Reshaping a minibinder against an isoprenyl transferase

The binder covers a mostly helical surface of an isoprenyl transferase from the Patescibacteria group. Methionines and leucines form a nonpolar patch there, bordered by charged side chains and by loops with exposed backbone.

Target sequence: MWNQFPALKAIPKDKFPAHLLIIPDGNGRWAKKLGKNPLEGHKKGAEVIKKVFNDLYKLPIKYVTVWGFSSDNWKRDQKEVTGLMRIFQQYLKNELRQLLKNDKKFIHLGRKDRLSQGLIKLIDDSEKETRNGKDGFFCLALDFGGEDQELRMMEKARRLPQNVSLTSSVLRSLRDGNGEIPPADLVIRTSGEQRLSGLGWLGDYAEFYVIKKLLPDADTQDFIQGILEYSKRERRFGGRKK

Starting binder sequence: MSVIDKLDELLKDEDFRKNIDEILKILKDYLLKEKGVSEPRVEQNVAVVKYVLESSIRNHSKKAVLSFLKIIIEEN

This is the structural model for those sequences.
Amino acid sequence: MWNQFPALKAIPKDKFPAHLLIIPDGNGRWAKKLGKNPLEGHKKGAEVIKKVFNDLYKLPIKYVTVWGFSSDNWKRDQKEVTGLMRIFQQYLKNELRQLLKNDKKFIHLGRKDRLSQGLIKLIDDSEKETRNGKDGFFCLALDFGGEDQELRMMEKARRLPQNVSLTSSVLRSLRDGNGEIPPADLVIRTSGEQRLSGLGWLGDYAEFYVIKKLLPDADTQDFIQGILEYSKRERRFGGRKK
Amino acid sequence: MSVIDKLDELLKDEDFRKNIDEILKILKDYLLKEKGVSEPRVEQNVAVVKYVLESSIRNHSKKAVLSFLKIIIEEN
């Protein structure tokens, strides 16, 4: 794993992010500048993300998340949304074997009720098939938004029996991932976009790194650079520097 | 002005965290006195609102809390 990226050898394992979240962006712009429809860009982006994650699975990063579809993305043209659902389904189908091979647990973050039926079934089957994974997590955030997630958690809390104490632990267990998925430590976004775009609790405390390239033009080295930059940053969560 | 309008005003403050105790008090009093909600359920509603407001460093939590407040205050 280190031979392809020798700069990583200098990083102590405790300086890697425990949770890396990727915001893949720029597929539409890439397609447009090449005179292609947006779905061609999304297909190319999915290929790049698959390759990047195959390399990232070799790193000491326990949680890797891709934010594939936000709550706001429903505002896109309906043909593009329908095509995206097919691309996500094909991506997850192809990725499932790699997840099993690498002993990863698959977790969906977001609402399922608005996804296509084929995608819902594949998500449920993939979570079941990978439930015994012992070497980390791959999270796919589809129809995820921070405001919606917190509202859904709050409504679930309201439906618990009156005798249940609402501790922080109980409330975290009502979020997507059932309390197993911590907030991201590092968020990497492609396409030069410098905003966090409403990740909510998932991104509240994350370090943020921007790749200027559109996703289809990016490669594993671009993401490794973000990890290297993260390893050098001082992190203080209300305390003193170690 | 309505209880929702009052809570929304306190949430819109850029420094809304100084208003958390007041928000929780208004919510608790309204649920007990105007809605007749049981004390255990009121405590749960107050606890979840408190958790979301105190645990977030970003404004998206204010929108989620306001949506939740509209549901529990305006429902039935």
């Amino acid at each position: 794993m280190w031979n392809q990226f020798p700069a990583l050898k200098a990083i102590p394992k405790d300086k890697f992010p425990a949770h890396l979240l990727i915001i893949p962006d720029g597929n539409g712009r890439w397609a447009k500048k090449l005179g292609k429809n947006p779905l061609e860009g999304h297909k190319k982006g999915a290929e790049v993300i698959k390759k990047v994650f195959n390399d990232l699975y070799k790193l000491p990063i326990k949680y890797v998340t891709v934010w594939g579809f936000s709550s706001d993305n429903w505002k896109r043209d309906q043909k593009e949304v329908t095509g995206l659902m097919r691309i996500f389904q094909q991506y997850l189908k192809n990725e499932l074997r790699q997840l099993l091979k690498n002993d990863k647990k698959f977790i969906h973050l977001g609402r399922k009720d608005r996804l296509s039926q084929g995608l819902i079934k594949l998500i449920d089957d993939s979570e079941k098939e990978t439930r015994n994974g012992k070497d980390g997590f791959f999270c796919l955030a589809l129809d995820f938004g921070g405001e919606d997630q917190e509202l859904r958690m709050m409504e679930k809390a309201r439906r618990l029996p009156q005798n249940v104490s609402l501790t922080s632990s109980v409330l975290r267990s009502l979020r997507d991932g059932n309390g197993e998925i911590p907030p991201a430590d590092l968020v990497i976004r492609t396409s030069g976009e410098q905003r966090l775009s409403g990740l909510g609790w998932l991104g509240d405390y994350a370090e943020f790194y921007v790749i200027k390239k559109l996703l289809p033009d990016a490669d594993t080295q671009d993401f490794i650079q973000g990890i290297l930059e993260y390893s050098k940053r001082e992190r203080r969560f209300g305390g003193r520097k170690k | 002005m309505s209880v929702i309008d009052k809570l929304d005003e306190l949430l819109k403050d850029e420094d809304f965290r100084k208003n958390i105790d007041e928000i929780l008090k208004i919510l608790k009093d309204y649920l007990l006195k105007e809605k007749g909600v049981s004390e255990p359920r009121v405590e749960q509603n107050v606890a979840v609102v408190k958790y979301v407001l105190e645990s977030s460093i970003r404004n998206h939590s204010k929108k989620a809390v306001l949506s939740f407040l509209k549901i529990i205050i305006e429902e039935n």

The 76-residue binder meets this surface through helix 3 (including positions 40 to 55), helix 4 (including 60 to 72) and nearby loops. Below, every residue numbered above 76 belongs to the target, and all others belong to the binder. All structures and outcomes are computed, and none has been confirmed by experiment. Each variant is built on and compared with the current lead, initially the starting design.

Q44S+I71V+I72L+E75K alters both helices. Q44 hydrogen-bonds to the backbone of target P161 and V164, I71 grazes the target, I72 rests against R158, and E75 forms a salt bridge with R158. Is this combination deleterious to binding?

Prediction: Yes, strongly deleterious. S44 only brushes L166, V71 and L72 make marginal contact, and K75 has no steady partner. Serine is probably too short to reach the loop backbone, and lysine may be repelled by R158, but the effects cannot be separated.

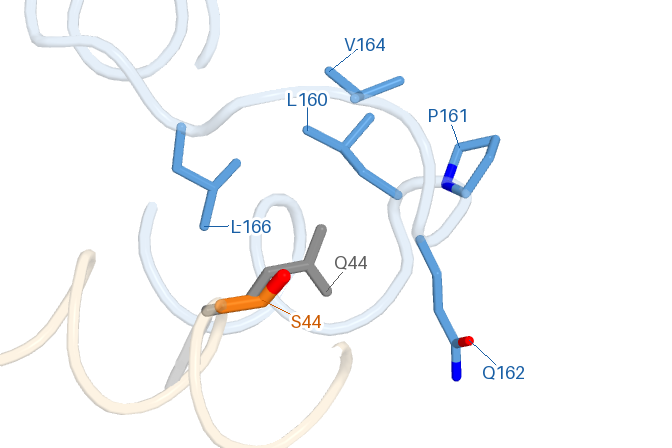
Q44S near target P161, Q162, V164 and L166, with the old side chain gray, the new one orange and target residues blue. Only one of the repeated predictions is pictured each time, with dashes for its possible hydrogen bonds; the text follows the consensus of the predictions, so the two can differ.

In Y51Q+F68W, the original Y51 lies against target M153, S168 and L171 and hydrogen-bonds to R175, while F68 covers L151, M154 and R158. Does this variant show enhanced affinity over the current lead?

Prediction: No, greatly diminished. The binder cannot be placed reliably. Losing the broad aromatic face at 51 is a plausible cause, though neither mutation is tested alone.

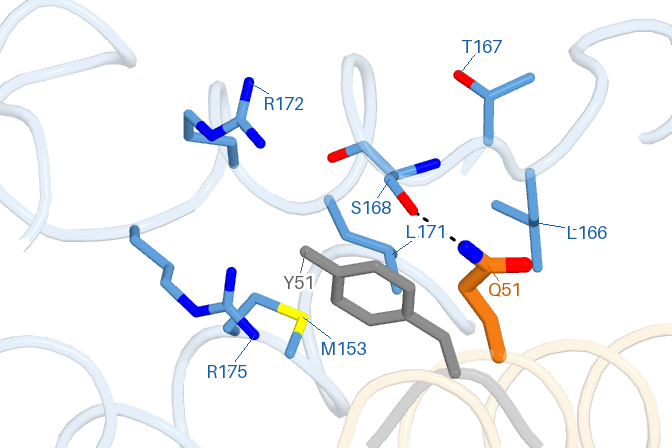
Y51Q among target M153, S168, L171 and R175.

R41Q+S55A+F68L+I72L replaces R41, which hydrogen-bonds to the backbone of target R158 and L160, the lightly engaged S55, and F68 and I72 beside R158. What's the binding verdict?

Prediction: Indifferent, with no real change, so the current lead stays. Q41 keeps the R158 backbone bond, L68 still covers L151 and M154, and L72 meets R158. Contacts around Q162 are lost as others form around R158, which may balance out.

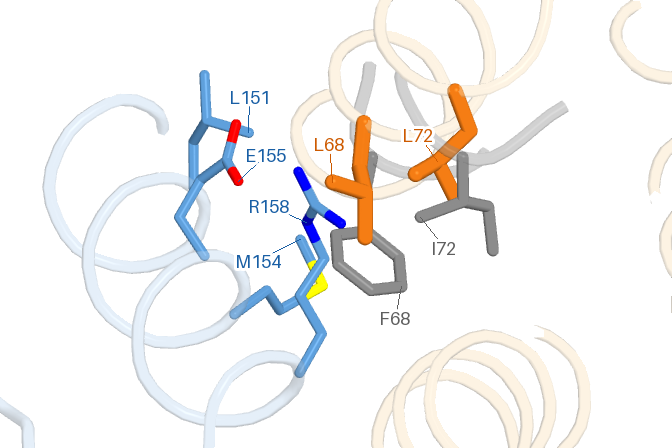
F68L+I72L beside target L151, M154, E155 and R158.

V52T+F68W+I71T+I72T changes V52 and F68, both against target M154, along with the peripheral I71 and the R158 neighbor I72. How does its affinity compare with that of the current lead?

Prediction: It matches the lead closely and is not kept. T52 still meets M154, W68 adds a hydrogen bond to the M154 backbone, and T72 bonds to R158, while the E75 salt bridge disappears. Position 68 appears to accept various large hydrophobic side chains.

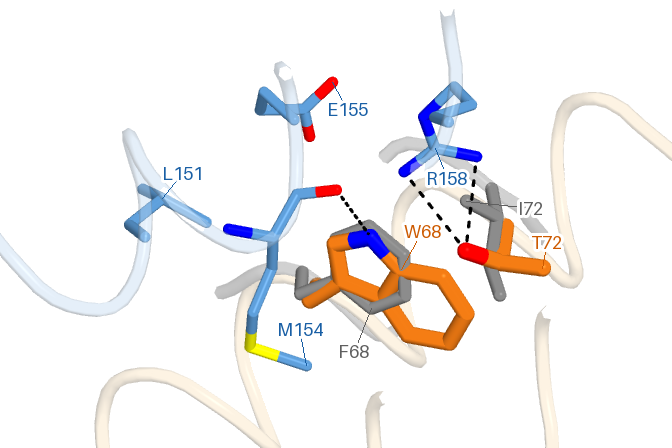
F68W+I72T beside target L151, M154, E155 and R158.

K63S+A64L+I71V+E75K affects K63 and A64, which sit against target E147, with A64 also meeting E150. It also changes I71 and the R158 partner E75. Is it deleterious to binding?

Prediction: Yes, severely, and no dependable binding arrangement emerges. Leucine may crowd the acidic patch, or the charge reversal at 75, shared with the first variant, may be costly.

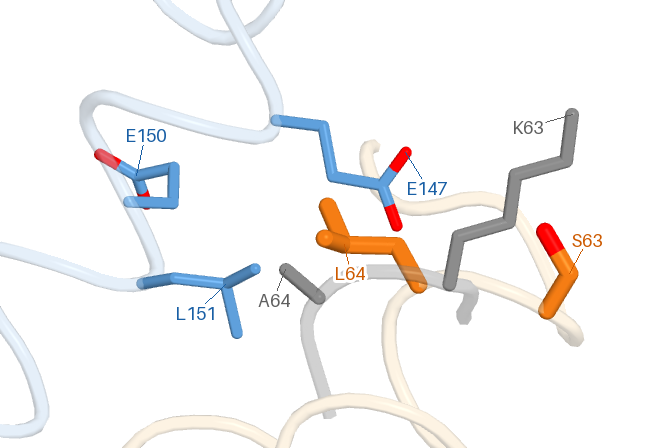
K63S+A64L near target E147, E150 and L151.

S38E+R41L+V48I+V65S replaces S38, hydrogen-bonded to target Q162, and the backbone-binding R41. V48 nestles among M153, M154, A157 and L171, and V65 skims M154. Is affinity enhanced over the current lead?

Prediction: No, sharply diminished, and the binder's position becomes uncertain. Leucine cannot make arginine's side-chain hydrogen bonds, so a looser hold on the target loop is one possible cause.

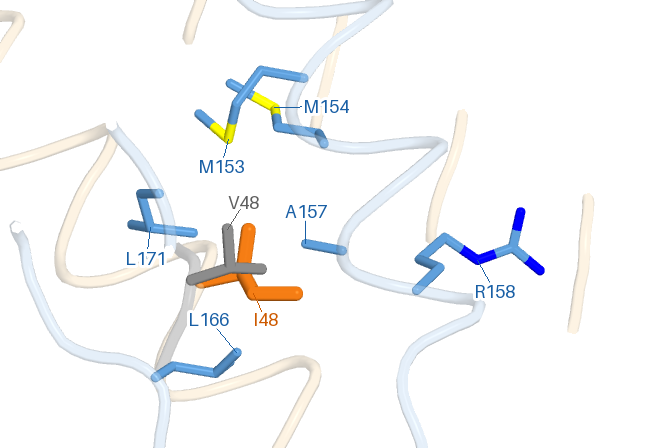
V48I among target M153, M154, A157 and L171.

K63R+E75D preserves both charges, at K63 against target E147 and at E75 paired with R158. What's the verdict on binding?

Prediction: Indifferent, and the current lead stays. R63 gains a salt bridge with E147 and D75 keeps the one with R158, while binder I57 loses contact with Y205. An extra ion pair may bring little because water competes for both partners.

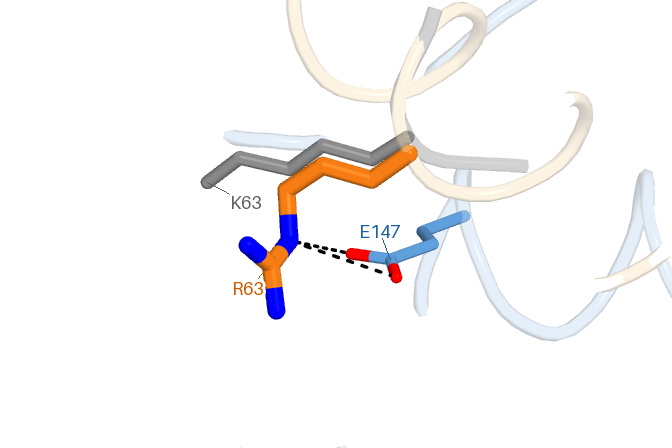
K63R beside target E147.

F68S+I72E puts polar residues where F68 covers target L151, M154 and R158, and I72 leans on R158. How does this variant compare with the current lead in affinity?

Prediction: It falls far short, with no trustworthy placement on the target. Since variants carrying leucine or tryptophan at 68 hold their ground, serine probably leaves too much nonpolar surface uncovered, although I72E may contribute.

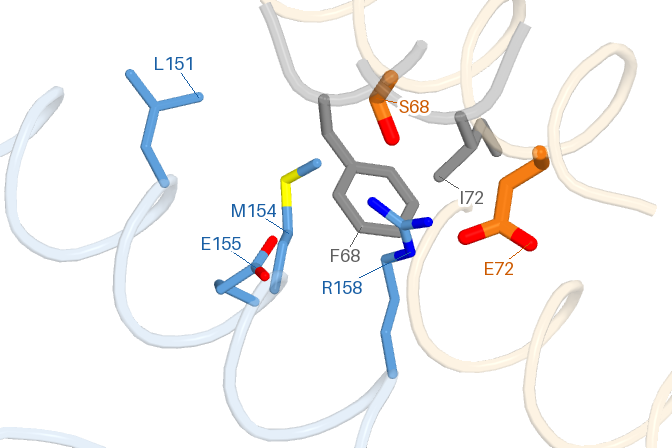
F68S+I72E beside target L151, M154, E155 and R158.

P40L+V49A+A64K+I72L changes P40 against target Q162, V49 at the fringe of M154, A64 against E147 and E150, and I72 against R158. Is it deleterious to binding?

Prediction: Yes, highly deleterious, and the bound geometry is unresolved. Lysine would seem to suit the glutamates, but as with A64L there may be too little room. The helix 3 mutations could also disturb the binder's fold.

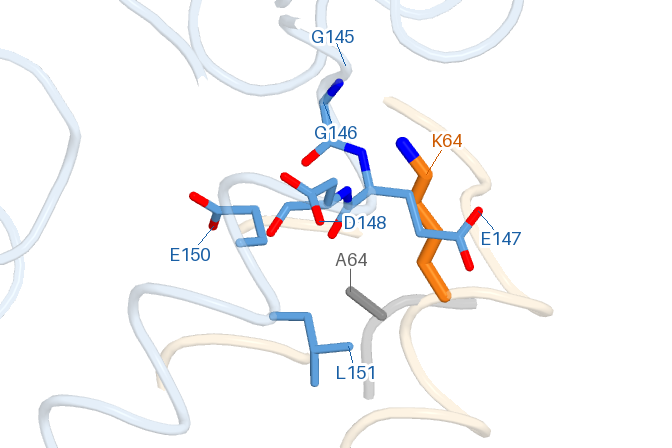
A64K near target E147, E150 and L151, with the variant laid onto the earlier design's pose.

I57K changes a binder loop residue that lies against target D204 and Y205. Does it show enhanced affinity over the current lead?

Prediction: Yes, enhanced, and it becomes the current lead. K57 only grazes Y205, so direct contacts do not explain the gain. A positive charge may suit the neighborhood of D204, but no salt bridge appears.

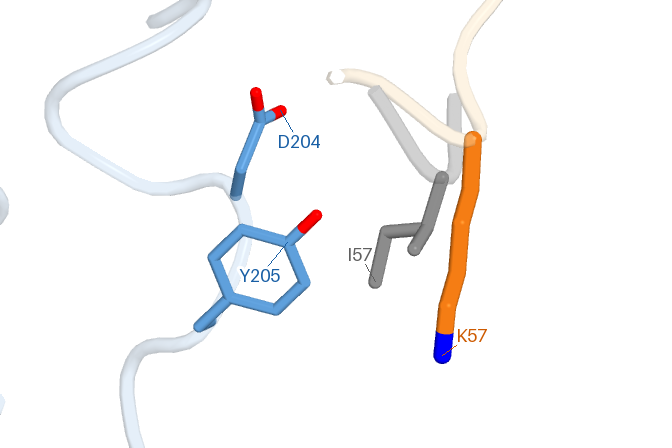
I57K beside target D204 and Y205.

V52A+R58I shortens V52, which touches target M154, and replaces R58, which forms a salt bridge with D204. What's the binding verdict?

Prediction: Unfavorable, with much weaker binding. A52 still reaches M154, I58 skims G200 and D204, and the hydrogen bonds from binder S55 to Y205 and S56 to D204 vanish. Thinner packing at 52 or a branched residue straining the loop could be responsible.

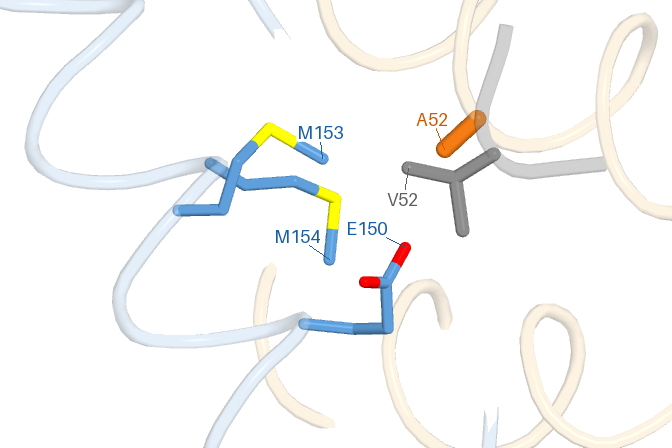
V52A near target E150, M153 and M154.

H60Y enlarges a helix 4 residue that rests against target G146, E147 and G200. How does its affinity compare with that of the current lead?

Prediction: It falls short. Y60 meets E150 and G200 and hydrogen-bonds to D204 and the W201 backbone, while binder S56 loses its bond to D204. These contacts do not readily explain the decline, a reminder that new hydrogen bonds guarantee no gain.

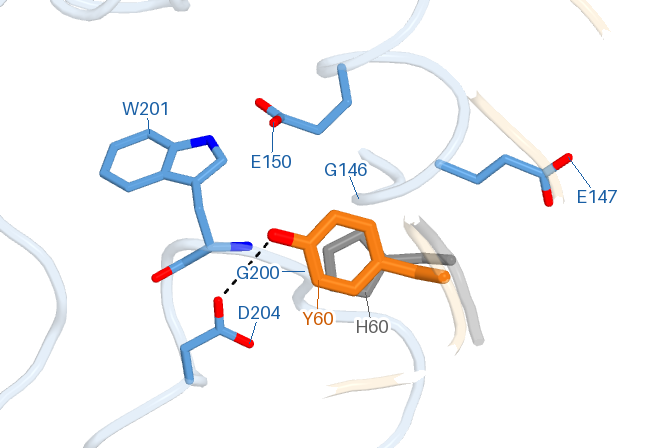
H60Y among target E147, E150, G200, W201 and D204.

Y51R+I72V replaces the ring lying on target M153, S168 and L171, and trims I72 beside R158. Is it deleterious to binding?

Prediction: Yes, very much so, and the binder finds no reliable seat. Together with the Y51Q variant, this suggests that a flexible polar chain cannot replace the ring, though both variants carry a second mutation.

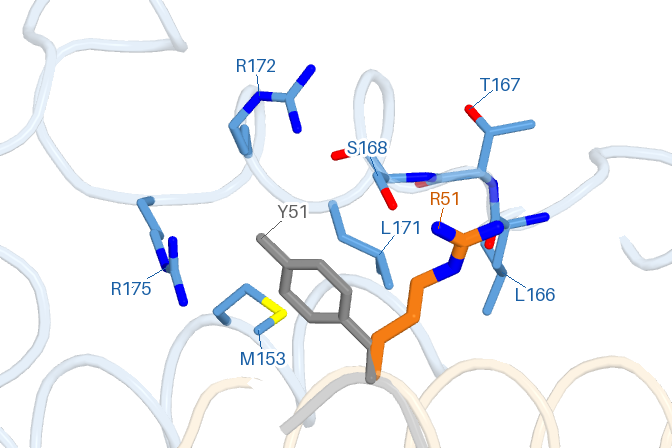
Y51R near target M153, S168, L171 and R175, with the variant laid onto the earlier design's pose.

S55T+R58G changes S55, whose backbone hydrogen-bonds to target Y205, and R58, the salt-bridge partner of D204. Is affinity enhanced over the current lead?

Prediction: Yes, enhanced, and both mutations join I57K in the current lead. T55 keeps the Y205 bond, G58 has no lasting contact, and S56 lets go of D204, which now bonds to the backbone of K57. Glycine may let the loop settle differently. The salt bridge at 58 appears dispensable, so its loss alone is unlikely to explain V52A+R58I.

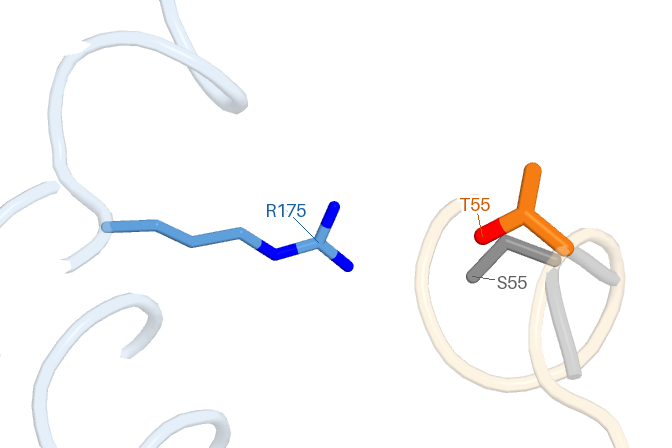
S55T near target R175.

R41Q+T55E replaces R41, bonded to the backbone of target R158 and L160, and T55, bonded through its own backbone to Y205. What's the verdict on binding?

Prediction: Unfavorable, with far weaker binding. The binder shifts, neither new residue holds a steady contact, and S38 and Q44 lose their hold on Q162. R41Q appears earlier in a neutral variant, so any cost it carries probably depends on the surrounding sequence.

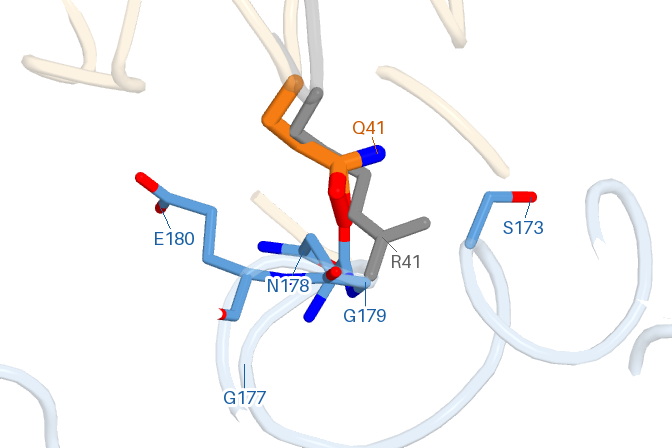
R41Q with target S173, G177, N178, G179 and E180, the old binder laid onto the new pose.

V48I+Y51F+H60Y+V65S spans both helices. In the current lead, V48 touches target M154, A157 and L171; Y51 covers M153, S168, L171 and R175; H60 meets G146, E147 and G200; and V65 rests on M154. How does this variant compare in affinity?

Prediction: It outperforms the current lead and replaces it. I48 trades L171 for R158 and L166, and F51 keeps the ring's contacts and adds R172. Y60 hydrogen-bonds to D204 and the W201 backbone, this time retaining G146 and E147. S65 only brushes M154, and binder A64 loses its contacts. Since H60Y alone is unfavorable in an earlier lead, the gain probably depends on context, and no single mutation can take the credit.

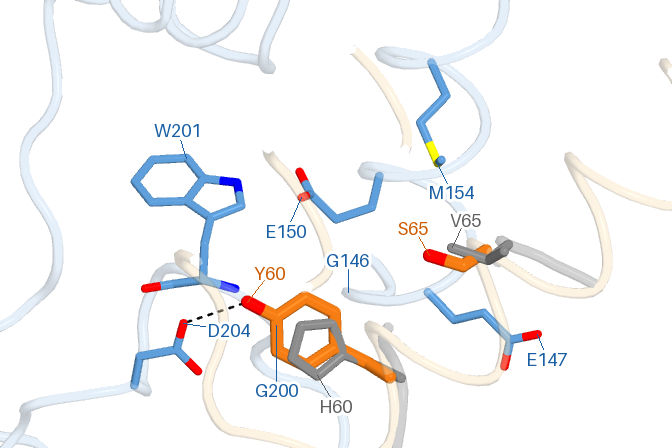
H60Y+V65S among target E147, E150, M154, G200, W201 and D204.

T55E places a negative charge where T55 now makes only glancing contact with target R175, D204 and Y205. Is it deleterious to binding?

Prediction: No, it is neutral, and it is not carried forward. E55 forms a salt bridge with R172 and touches R240. As with K63R, the cost of shedding water may cancel the attraction.

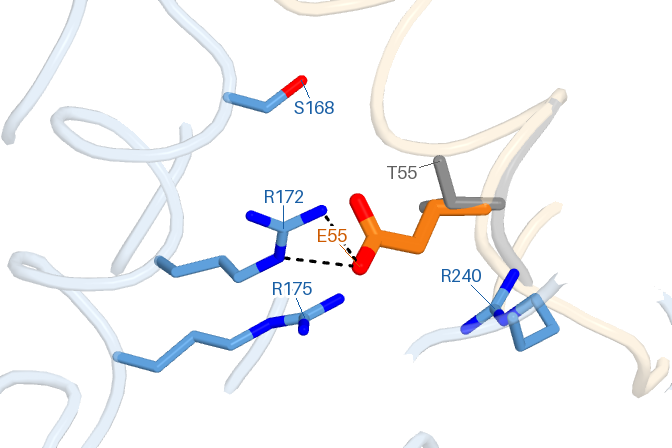
T55E near target S168, R172, R175 and R240.

K57Q+I71R changes K57, which lies against target D204 and Y205 and bonds to D204 through its backbone, and I71, which touches E155. Does this variant show enhanced affinity over the current lead?

Prediction: No, greatly diminished. Q57 preserves those contacts and R71 gains a salt bridge with E155, so the contacts leave the loss unexplained. Removing the positive charge near D204, or adding one near R158, might matter.

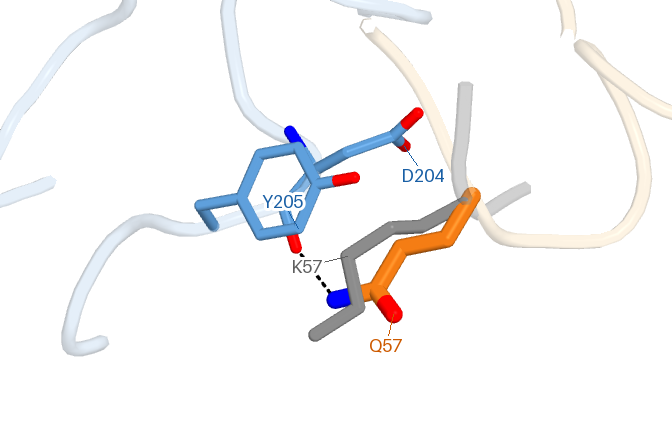
K57Q beside target D204 and Y205.

The best design overall carries V48I+Y51F+S55T+I57K+R58G+H60Y+V65S. It is predicted to bind far better than the starting design, with a confidently modelled interface.

Final binder sequence: MSVIDKLDELLKDEDFRKNIDEILKILKDYLLKEKGVSEPRVEQNVAIVKFVLETSKGNYSKKASLSFLKIIIEEN

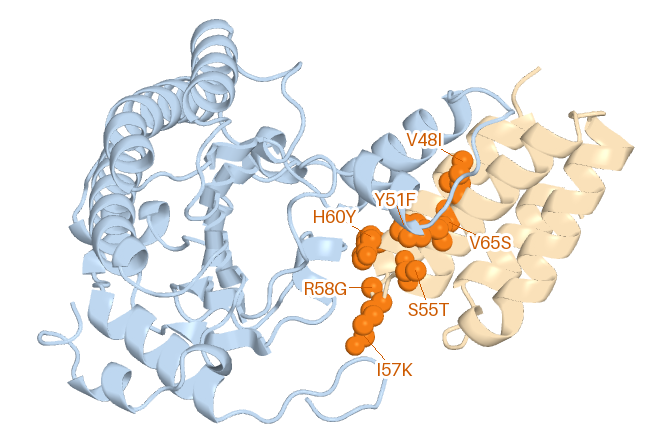
The whole final complex, with the target pale blue, the binder pale orange and side chains that differ from the start as orange spheres.

The predictions favor a binder that covers target L151, M153, M154, A157 and L171 with nonpolar side chains: a branched aliphatic residue at 48, an aromatic ring at 51 that needs no hydroxyl, a valine-sized residue at 52 and a large hydrophobic one at 68. At one edge, they favor S38, R41 and Q44 hydrogen-bonding to the target stretch from R158 to V164, with an acidic residue at 75 near R158. At the other, around D204 and Y205, they favor lysine at 57 and the pairing of T55 with G58. Tyrosine at 60 is favored only in company with I48, F51 and S65.

The predictions disfavor variants with flexible polar residues at 51, serine at 44 or 68, bulky residues at 64 or lysine at 75, although each of these warnings comes from combined mutations. Added salt bridges at the rim bring no predicted gain in the variants tried, so covering the nonpolar patch and fitting the loops on either side appear to matter more.